Mutating a nanobody against human ENPP4

Target, the ectonucleotide pyrophosphatase/phosphodiesterase ENPP4: LPPKLLLVSFDGFRADYLKNYEFPHLQNFIKEGVLVEHVKNVFITKTFPNHYSIVTGLYEESHGIVANSMYDAVTKKHFSDSNDKDPFWWNEAVPIWVTNQLQENRSSAAAMWPGTDVPIHDTISSYFMNYNSSVSFEERLNNITMWLNNSNPPVTFATLYWEEPDASGHKYGPEDKENMSRVLKKIDDLIGDLVQRLKMLGLWENLNVIITSDHGMTQCSQDRLINLDSCIDHSYYTLIDLSPVAAILPKINRTEVYNKLKNCSPHMNVYLKEDIPNRFYYQHNDRIQPIILVADEGWTIVLNESSQKLGDHGYDNSLPSMHPFLAAHGPAFHKGYKHSTINIVDIYPMMCHILGLKPHPNNGTFGHTKCLLVDQWCI

Starting nanobody (VHH): QVQLVESGGGLVQPGGSLRLSCVASGFTFSGSDYYAIGWFRQAPGKEREGLSSISGSSSDYTSYSDSVKGRFTISRDNAKNTVYLQMNSLKPEDTAVYYCAAGEYIRGSDYFTYDYWGQGTQVTVSS

This is the structural model for those sequences.
Amino acid sequence: LPPKLLLVSFDGFRADYLKNYEFPHLQNFIKEGVLVEHVKNVFITKTFPNHYSIVTGLYEESHGIVANSMYDAVTKKHFSDSNDKDPFWWNEAVPIWVTNQLQENRSSAAAMWPGTDVPIHDTISSYFMNYNSSVSFEERLNNITMWLNNSNPPVTFATLYWEEPDASGHKYGPEDKENMSRVLKKIDDLIGDLVQRLKMLGLWENLNVIITSDHGMTQCSQDRLINLDSCIDHSYYTLIDLSPVAAILPKINRTEVYNKLKNCSPHMNVYLKEDIPNRFYYQHNDRIQPIILVADEGWTIVLNESSQKLGDHGYDNSLPSMHPFLAAHGPAFHKGYKHSTINIVDIYPMMCHILGLKPHPNNGTFGHTKCLLVDQWCI
Amino acid sequence: QVQLVESGGGLVQPGGSLRLSCVASGFTFSGSDYYAIGWFRQAPGKEREGLSSISGSSSDYTSYSDSVKGRFTISRDNAKNTVYLQMNSLKPEDTAVYYCAAGEYIRGSDYFTYDYWGQGTQVTVSS
Repeated sequence: LPPKLLLVSFDGFRADYLKNYEFPHLQNFIKEGVLVEHVKNVFITKTFPNHYSIVTGLYEESHGIVANSMYDAVTKKHFSDSNDKDPFWWNEAVPIWVTNQLQENRSSAAAMWPGTDVPIHDTISSYFMNYNSSVSFEERLNNITMWLNNSNPPVTFATLYWEEPDASGHKYGPEDKENMSRVLKKIDDLIGDLVQRLKMLGLWENLNVIITSDHGMTQCSQDRLINLDSCIDHSYYTLIDLSPVAAILPKINRTEVYNKLKNCSPHMNVYLKEDIPNRFYYQHNDRIQPIILVADEGWTIVLNESSQKLGDHGYDNSLPSMHPFLAAHGPAFHKGYKHSTINIVDIYPMMCHILGLKPHPNNGTFGHTKCLLVDQWCI
Repeated sequence: QVQLVESGGGLVQPGGSLRLSCVASGFTFSGSDYYAIGWFRQAPGKEREGLSSISGSSSDYTSYSDSVKGRFTISRDNAKNTVYLQMNSLKPEDTAVYYCAAGEYIRGSDYFTYDYWGQGTQVTVSS
């Protein structure tokens, strides 16, 4: 029988939520599988880039999804969370579901994972849902389990995406224990439902399941705003993305724009593209704008002096608050093993190994995850 | 198409109470974790102020601004697709046009925004 893998993401699930809140169902999942306590994600620590990094093993500059809001100067195209369907944006890499379903006698299924409702290299997931935030977790799970159980050729790789706790993290902030406790309890109940459904359908014993996330969340405040309008007139630049990493396309001489911005706030770093720190691996793509502004943790870049968000992400990927976790269970994984840290790009070569796929060139290191796997010598 | 209709405004004396209703159509509020309905107000010459919100999936996800906490209560009736704002201990400074608004969280959004607005209902607190 071909190996099968279900990859699940709960958006915005900060790693330390695991130790600060109760998760009886997730803890049972971990107890019989593996846990990676911190996953170091890619800069910028945003949803679309990090989800694509998981499934391609590439840094953002290499896979081309460099932010949730992008502009391509050559084609004059715009990308956003509500305008994400043009294959142009996604075609700089090959995600694992495409590689998987091009294998003989295999198909892929997807429930809302970013990019899975887009044909990439003229290939769309064999079974997929068009993105619609109104679709319940239960309906997403019903579709995924139906496809895993009843498809010909068989579904060997499936993805499932859920918007929480990211949505609530933005709305309440991660420090709102009352609201976050209720949200996280509901997520744990959903994980319990997932496991129970897989057991009831006879899938649990032979399916590998990864539960992970794209990033964490940090607390914001009306006391921590950086007002760009106080530093530079709108007429001098085009704003491609705002906070916490602003993407600035100068309308006048780039150096002049940089000089107006460089002393705007002590809580913001201003980078010319060539000066972006090498550790970000965030420079070598035309979609990265000539100037970027990187706010300090918990600071919000604004135009209009107000912000409705109480939590945010997108900050420096060295910050523990930006890190998600990874848990996994199934025949490929050890039972009861805990590991401290991997890079998010390492998930891709591990998944390729589990599925018996040849990985495309990528930035992941298989050796970082081999101790999670029963078929590897961990030295 | 999402539509929101407020009702229940009017004239009331200081210390009085009013209950505002917001009837939503064009979506199923109780079947979605990703819609929220919020109450806002705008007094003449002032910026619009957010007052309270409730999520589309559960009444457990409520929030209140400091200016109304303890005096106003948000609630909902999923069978009627309606959200309420119970306003107690009203003060002259509560005089404003009150709006309900709905927003949808979309993956990849950096924050939740209210995209659909009612036309508003006037509340006047005066002796």

The site on ENPP4 includes a stretch from W162 to Y172 that mixes aromatic and charged side chains, a helical face bearing R182, V183 and K186, and loops around S82 and S133. Numbering is sequential along each chain and follows no antibody scheme. All structures and binding effects here come from computed models, not measurements.

1. S59G/D60G/D110E is predicted to leave binding as poor as before. The starting nanobody has no reliable placement on the target, and removing two CDR2 side chains while lengthening a CDR3 acid does not supply one. The start remains the baseline, the design on which the next variant is built.

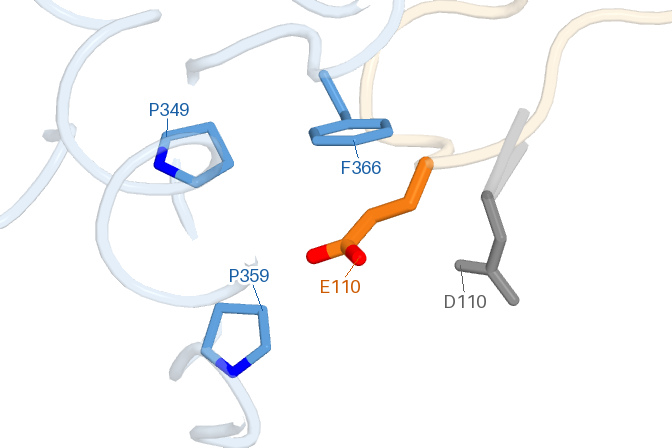
D110E near target P349, P359 and F366, with the old binder overlaid on the new pose, the old side chain gray, the new one orange and target residues blue. Dashes in these pictures mark polar contacts in a single prediction; the text follows the consensus of the predictions, so the two can differ.

2. E104S/R107Y/D110T is expected neither to help nor to hurt. Three charged CDR3 residues become neutral, but the binding mode stays uncertain, so the baseline stands.

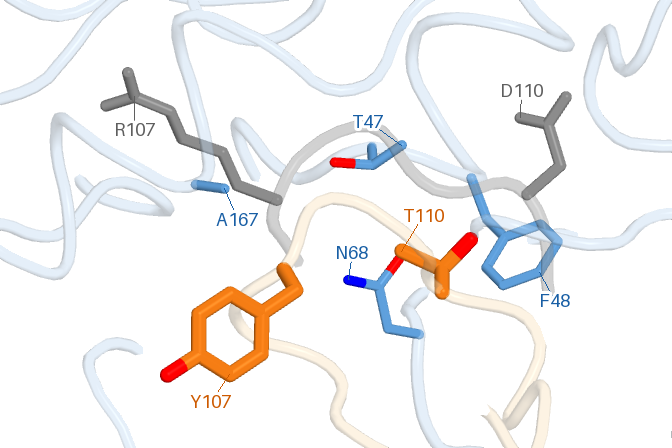
R107Y/D110T with target T47, F48, N68 and A167, the old binder overlaid on the new pose.

3. With S59G/D60G/T113S, predicted binding is just as poor. The two glycines now accompany the loss of a methyl group in CDR3, and no dependable interface emerges. The variant is dropped.

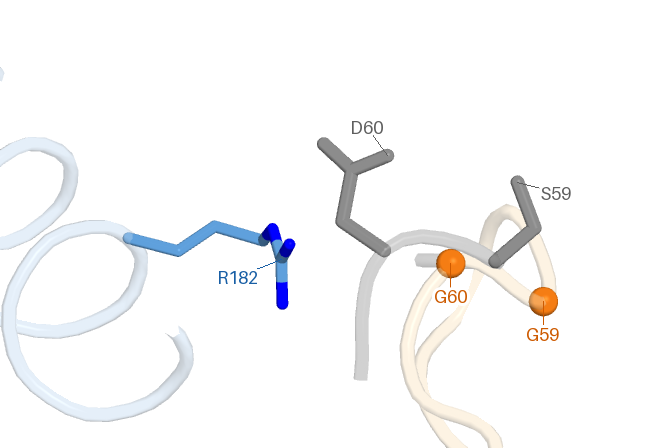
S59G/D60G with target R182.

4. Y34R/S59G/D60G also makes no predicted difference. Replacing a CDR1 aromatic ring with a long cation, alongside the same glycines, leaves the nanobody without a settled orientation and the baseline unchanged.

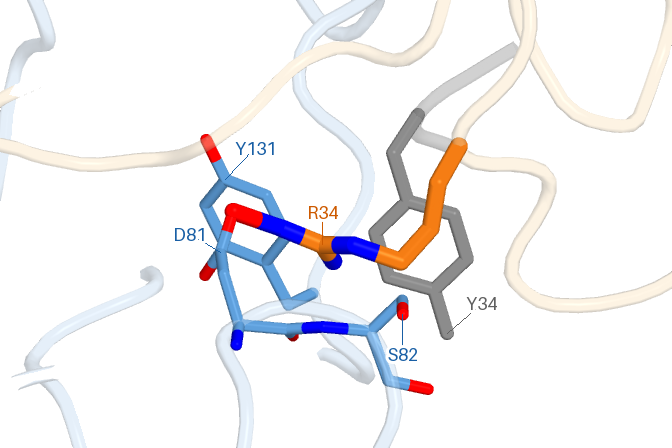
Y34R with target D81, S82 and Y131, the old binder overlaid on the new pose.

5. S59E/D60G/Y111H/F112W is predicted to bind equally poorly, yet it becomes the baseline. It shifts a CDR2 acid along by one position and exchanges two CDR3 rings. Contacts remain too uncertain to show an advantage for any of the four mutations.

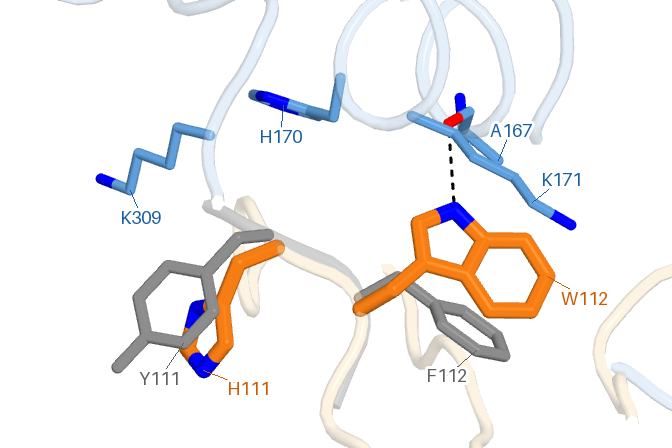
Y111H/F112W with target A167, H170, K171 and K309.

6. S32D/H111Y leaves the poor prediction where it is. An extra CDR1 acid and the restored CDR3 tyrosine yield no trustworthy pose, and neither is kept.

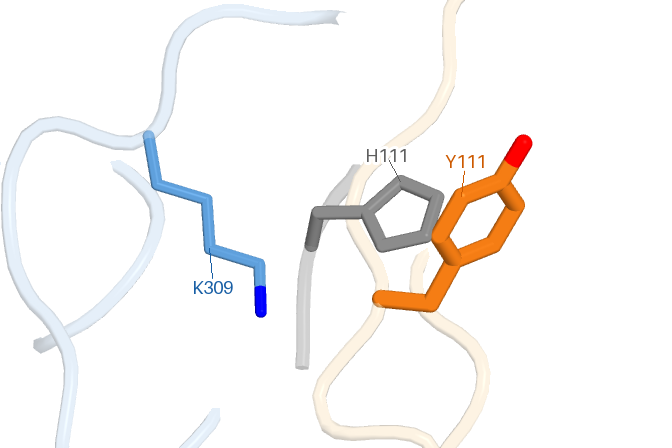
H111Y with target K309.

7. G103R brings no expected change in binding. It adds bulk and positive charge near the base of CDR3, but the placement is still unresolved, so the glycine stays.

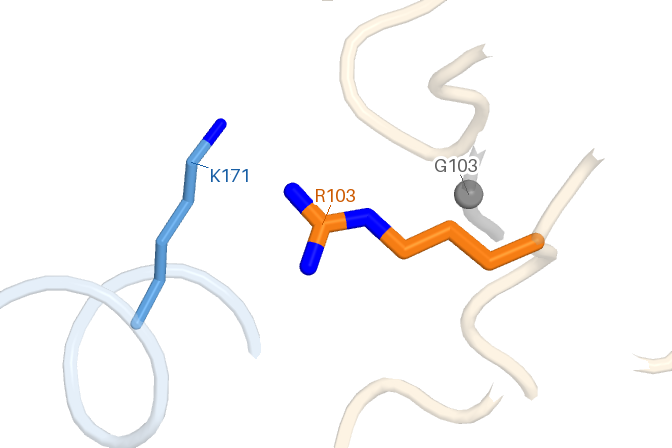
G103R with target K171.

8. Y34F/T62I is predicted to boost binding greatly and becomes the baseline. The nanobody now has a well-defined pose, with F34 in CDR1 resting against target S133, W162, E163, E164 and A167. I62 in CDR2 only grazes target Y172 and N179. This suggests that F34 matters more, perhaps because a tyrosine hydroxyl would be crowded or poorly solvated there, although the paired change cannot establish that.

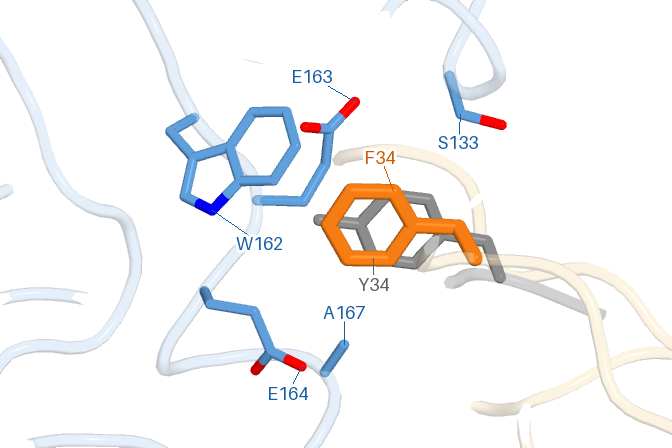
Y34F with target S133, W162, E163, E164 and A167.

9. F34R/I62T/H111Y is expected to hurt badly and is discarded. The defined pose disappears, and with it the packing of binder F34. Binder I62 touches only lightly in the baseline and H111 has no consistent partner, so F34R is the likeliest cause. Even with target E163 and E164 nearby, a flexible cation may be a poor substitute for a flat nonpolar ring.

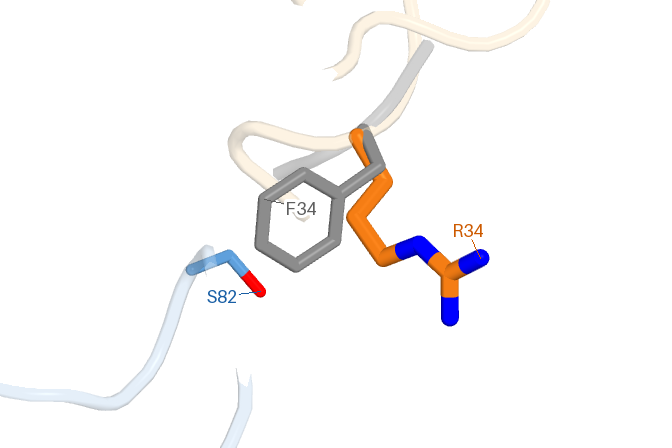
F34R with target S82, the old binder overlaid on the new pose.

10. G60S is predicted to diminish binding, so the baseline keeps its glycine. Neither residue at this CDR2 position makes a lasting target contact, but the surroundings shift. Binder E59 loses its salt bridge and packing with target K186, which instead pairs with binder D33 and lies against Y61. Binder R107 gains a salt bridge to target D117, while binder S32 leaves target S134. An altered loop shape is plausible, though these mixed changes do not clearly explain the decline.

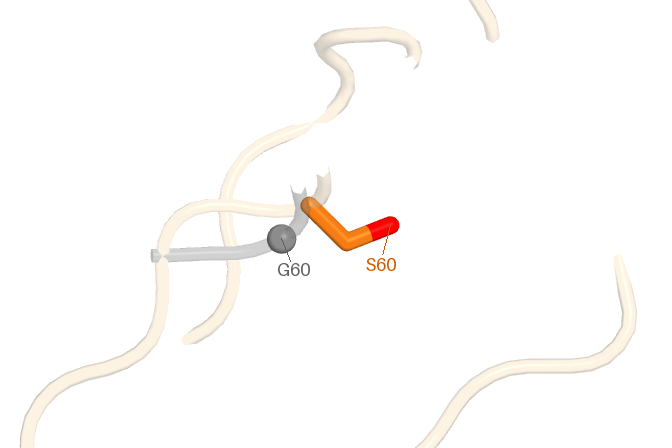
G60S, with no target residue close enough to be drawn.

11. For F34Y/I62E/H111Y, predicted binding is sharply diminished, and the baseline holds. The pose again becomes unreliable. Restoring the hydroxyl at binder position 34 may spoil the fit around target W162, consistent with every earlier Y34 design, but the new charge at 62 or the larger ring at 111 could contribute.

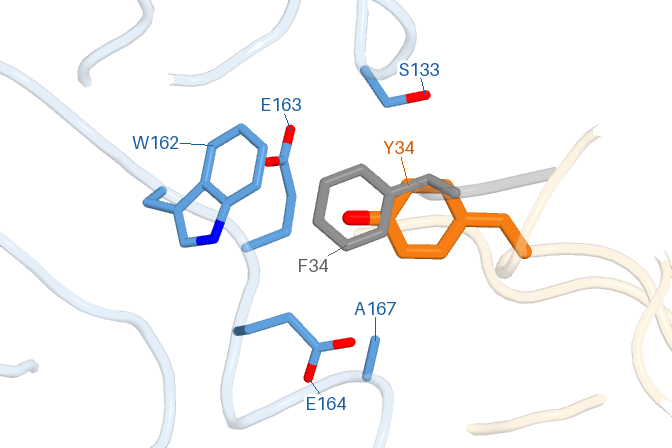
F34Y with target S133, W162, E163, E164 and A167.

12. Y35S/S53D/S55Y/G60S/Y61F is expected to help, and all five mutations enter the baseline. In CDR2, the hydrogen bond from S53 to target K171 gives way to a salt bridge and packing from D53. Where binder S55 had no regular partner, Y55 reaches target K171 and Y172 and hydrogen-bonds to S168. The lysine thus gets both an acid for its charge and a ring that can cover its hydrocarbon stem. Binder F61 keeps the old tyrosine's contacts with target R182 and V183 and adds K186, while the backbone of binder S60 gains a hydrogen bond to R182. In CDR1, Y35S gives up only a marginal contact with target S134. Elsewhere, binder E59 switches from target K186 to R182, binder D33 pairs with K186, and binder E104 loses its hydrogen bond to target S133. No single mutation can take the credit, and G60S, unfavorable alone, may be either accommodated or outweighed here.

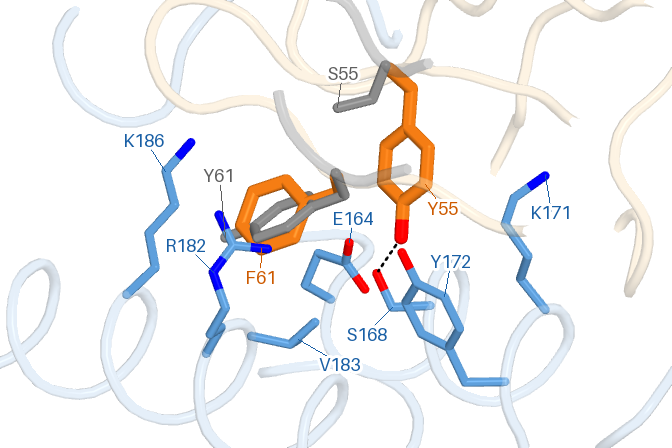
S55Y/Y61F with target E164, S168, K171, Y172, R182, V183 and K186.

13. G56S/S57G/I62T is predicted to diminish binding severely and is not kept. In CDR2, position 56 has no persistent contact before or after, position 57 loses a faint touch on target K186, and position 62 retains its backbone hydrogen bond to target Y172. Binder E59 returns from target R182 to K186, and binder D33 loses its salt bridge, although binder Y55 gains a hydrogen bond to target E164. Glycine permits backbone angles that other residues resist, so moving it may reshape the loop and disturb the charge pairing.

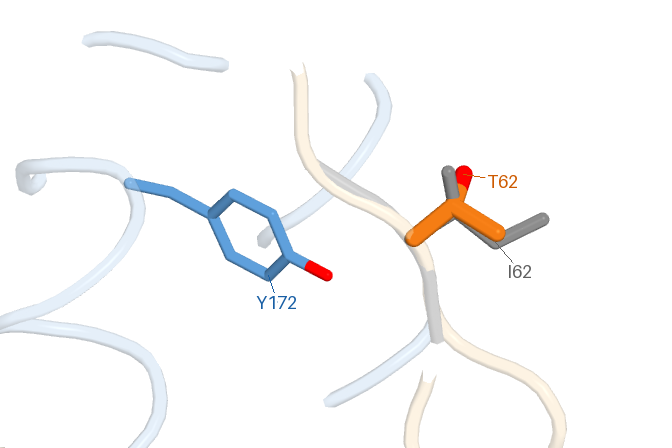
I62T with target Y172.

14. S35T/I62T leaves predicted binding about the same, and the baseline is retained. Neither serine nor threonine at binder position 35 engages the target steadily. The bond from binder 62 to target Y172 uses the backbone and survives, while binder I106 loses contact with target S82. This tolerance of T62 points toward G56S/S57G as the problem in variant 13.

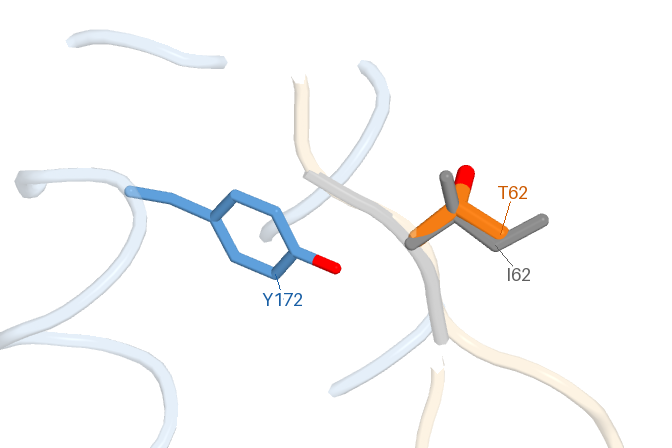
I62T with target Y172.

The best design overall is variant 12, with a confidently modelled interface and far better predicted binding than the start. It carries Y34F/Y35S/S53D/S55Y/S59E/D60S/Y61F/T62I/Y111H/F112W.

Final sequence: QVQLVESGGGLVQPGGSLRLSCVASGFTFSGSDFSAIGWFRQAPGKEREGLSDIYGSSESFISYSDSVKGRFTISRDNAKNTVYLQMNSLKPEDTAVYYCAAGEYIRGSDHWTYDYWGQGTQVTVSS

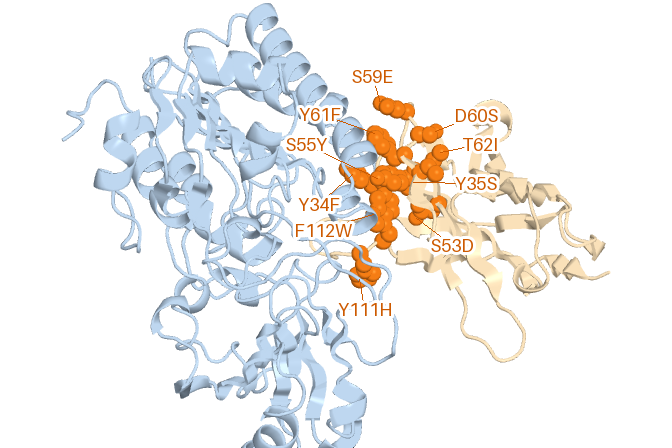
The final complex, with the target pale blue, the binder pale orange and side chains that differ from the start shown as orange spheres.

Against ENPP4, the predictions favor aromatic packing flanked by acids that meet the target's basic residues. The clearest preference, though never tested alone, is phenylalanine at binder position 34, against target W162 and its neighbors. The favored CDR2 combination puts aspartate at 53 and tyrosine at 55 around target K171, and an aromatic ring at 61 along target R182, V183 and K186. Acids at binder 33 and 59 pair with target K186 and R182, respectively.

CDR3 supplies much of the remaining modelled interface, although no variant isolates these contacts. Binder Y105 and W112 both pack against target A167, and binder I106 meets target D81, S82 and Y131. Binder R107 lies among target F48, Y131 and Y161 while pairing with D84, and binder D110 pairs with target K46 and hydrogen-bonds to H170 and H313.

Binder position 62 appears to accept isoleucine or threonine, and 35 serine or threonine. The predictions argue against tyrosine or arginine at 34, swapping the glycine and serine at 56 and 57, and introducing serine at 60 on its own.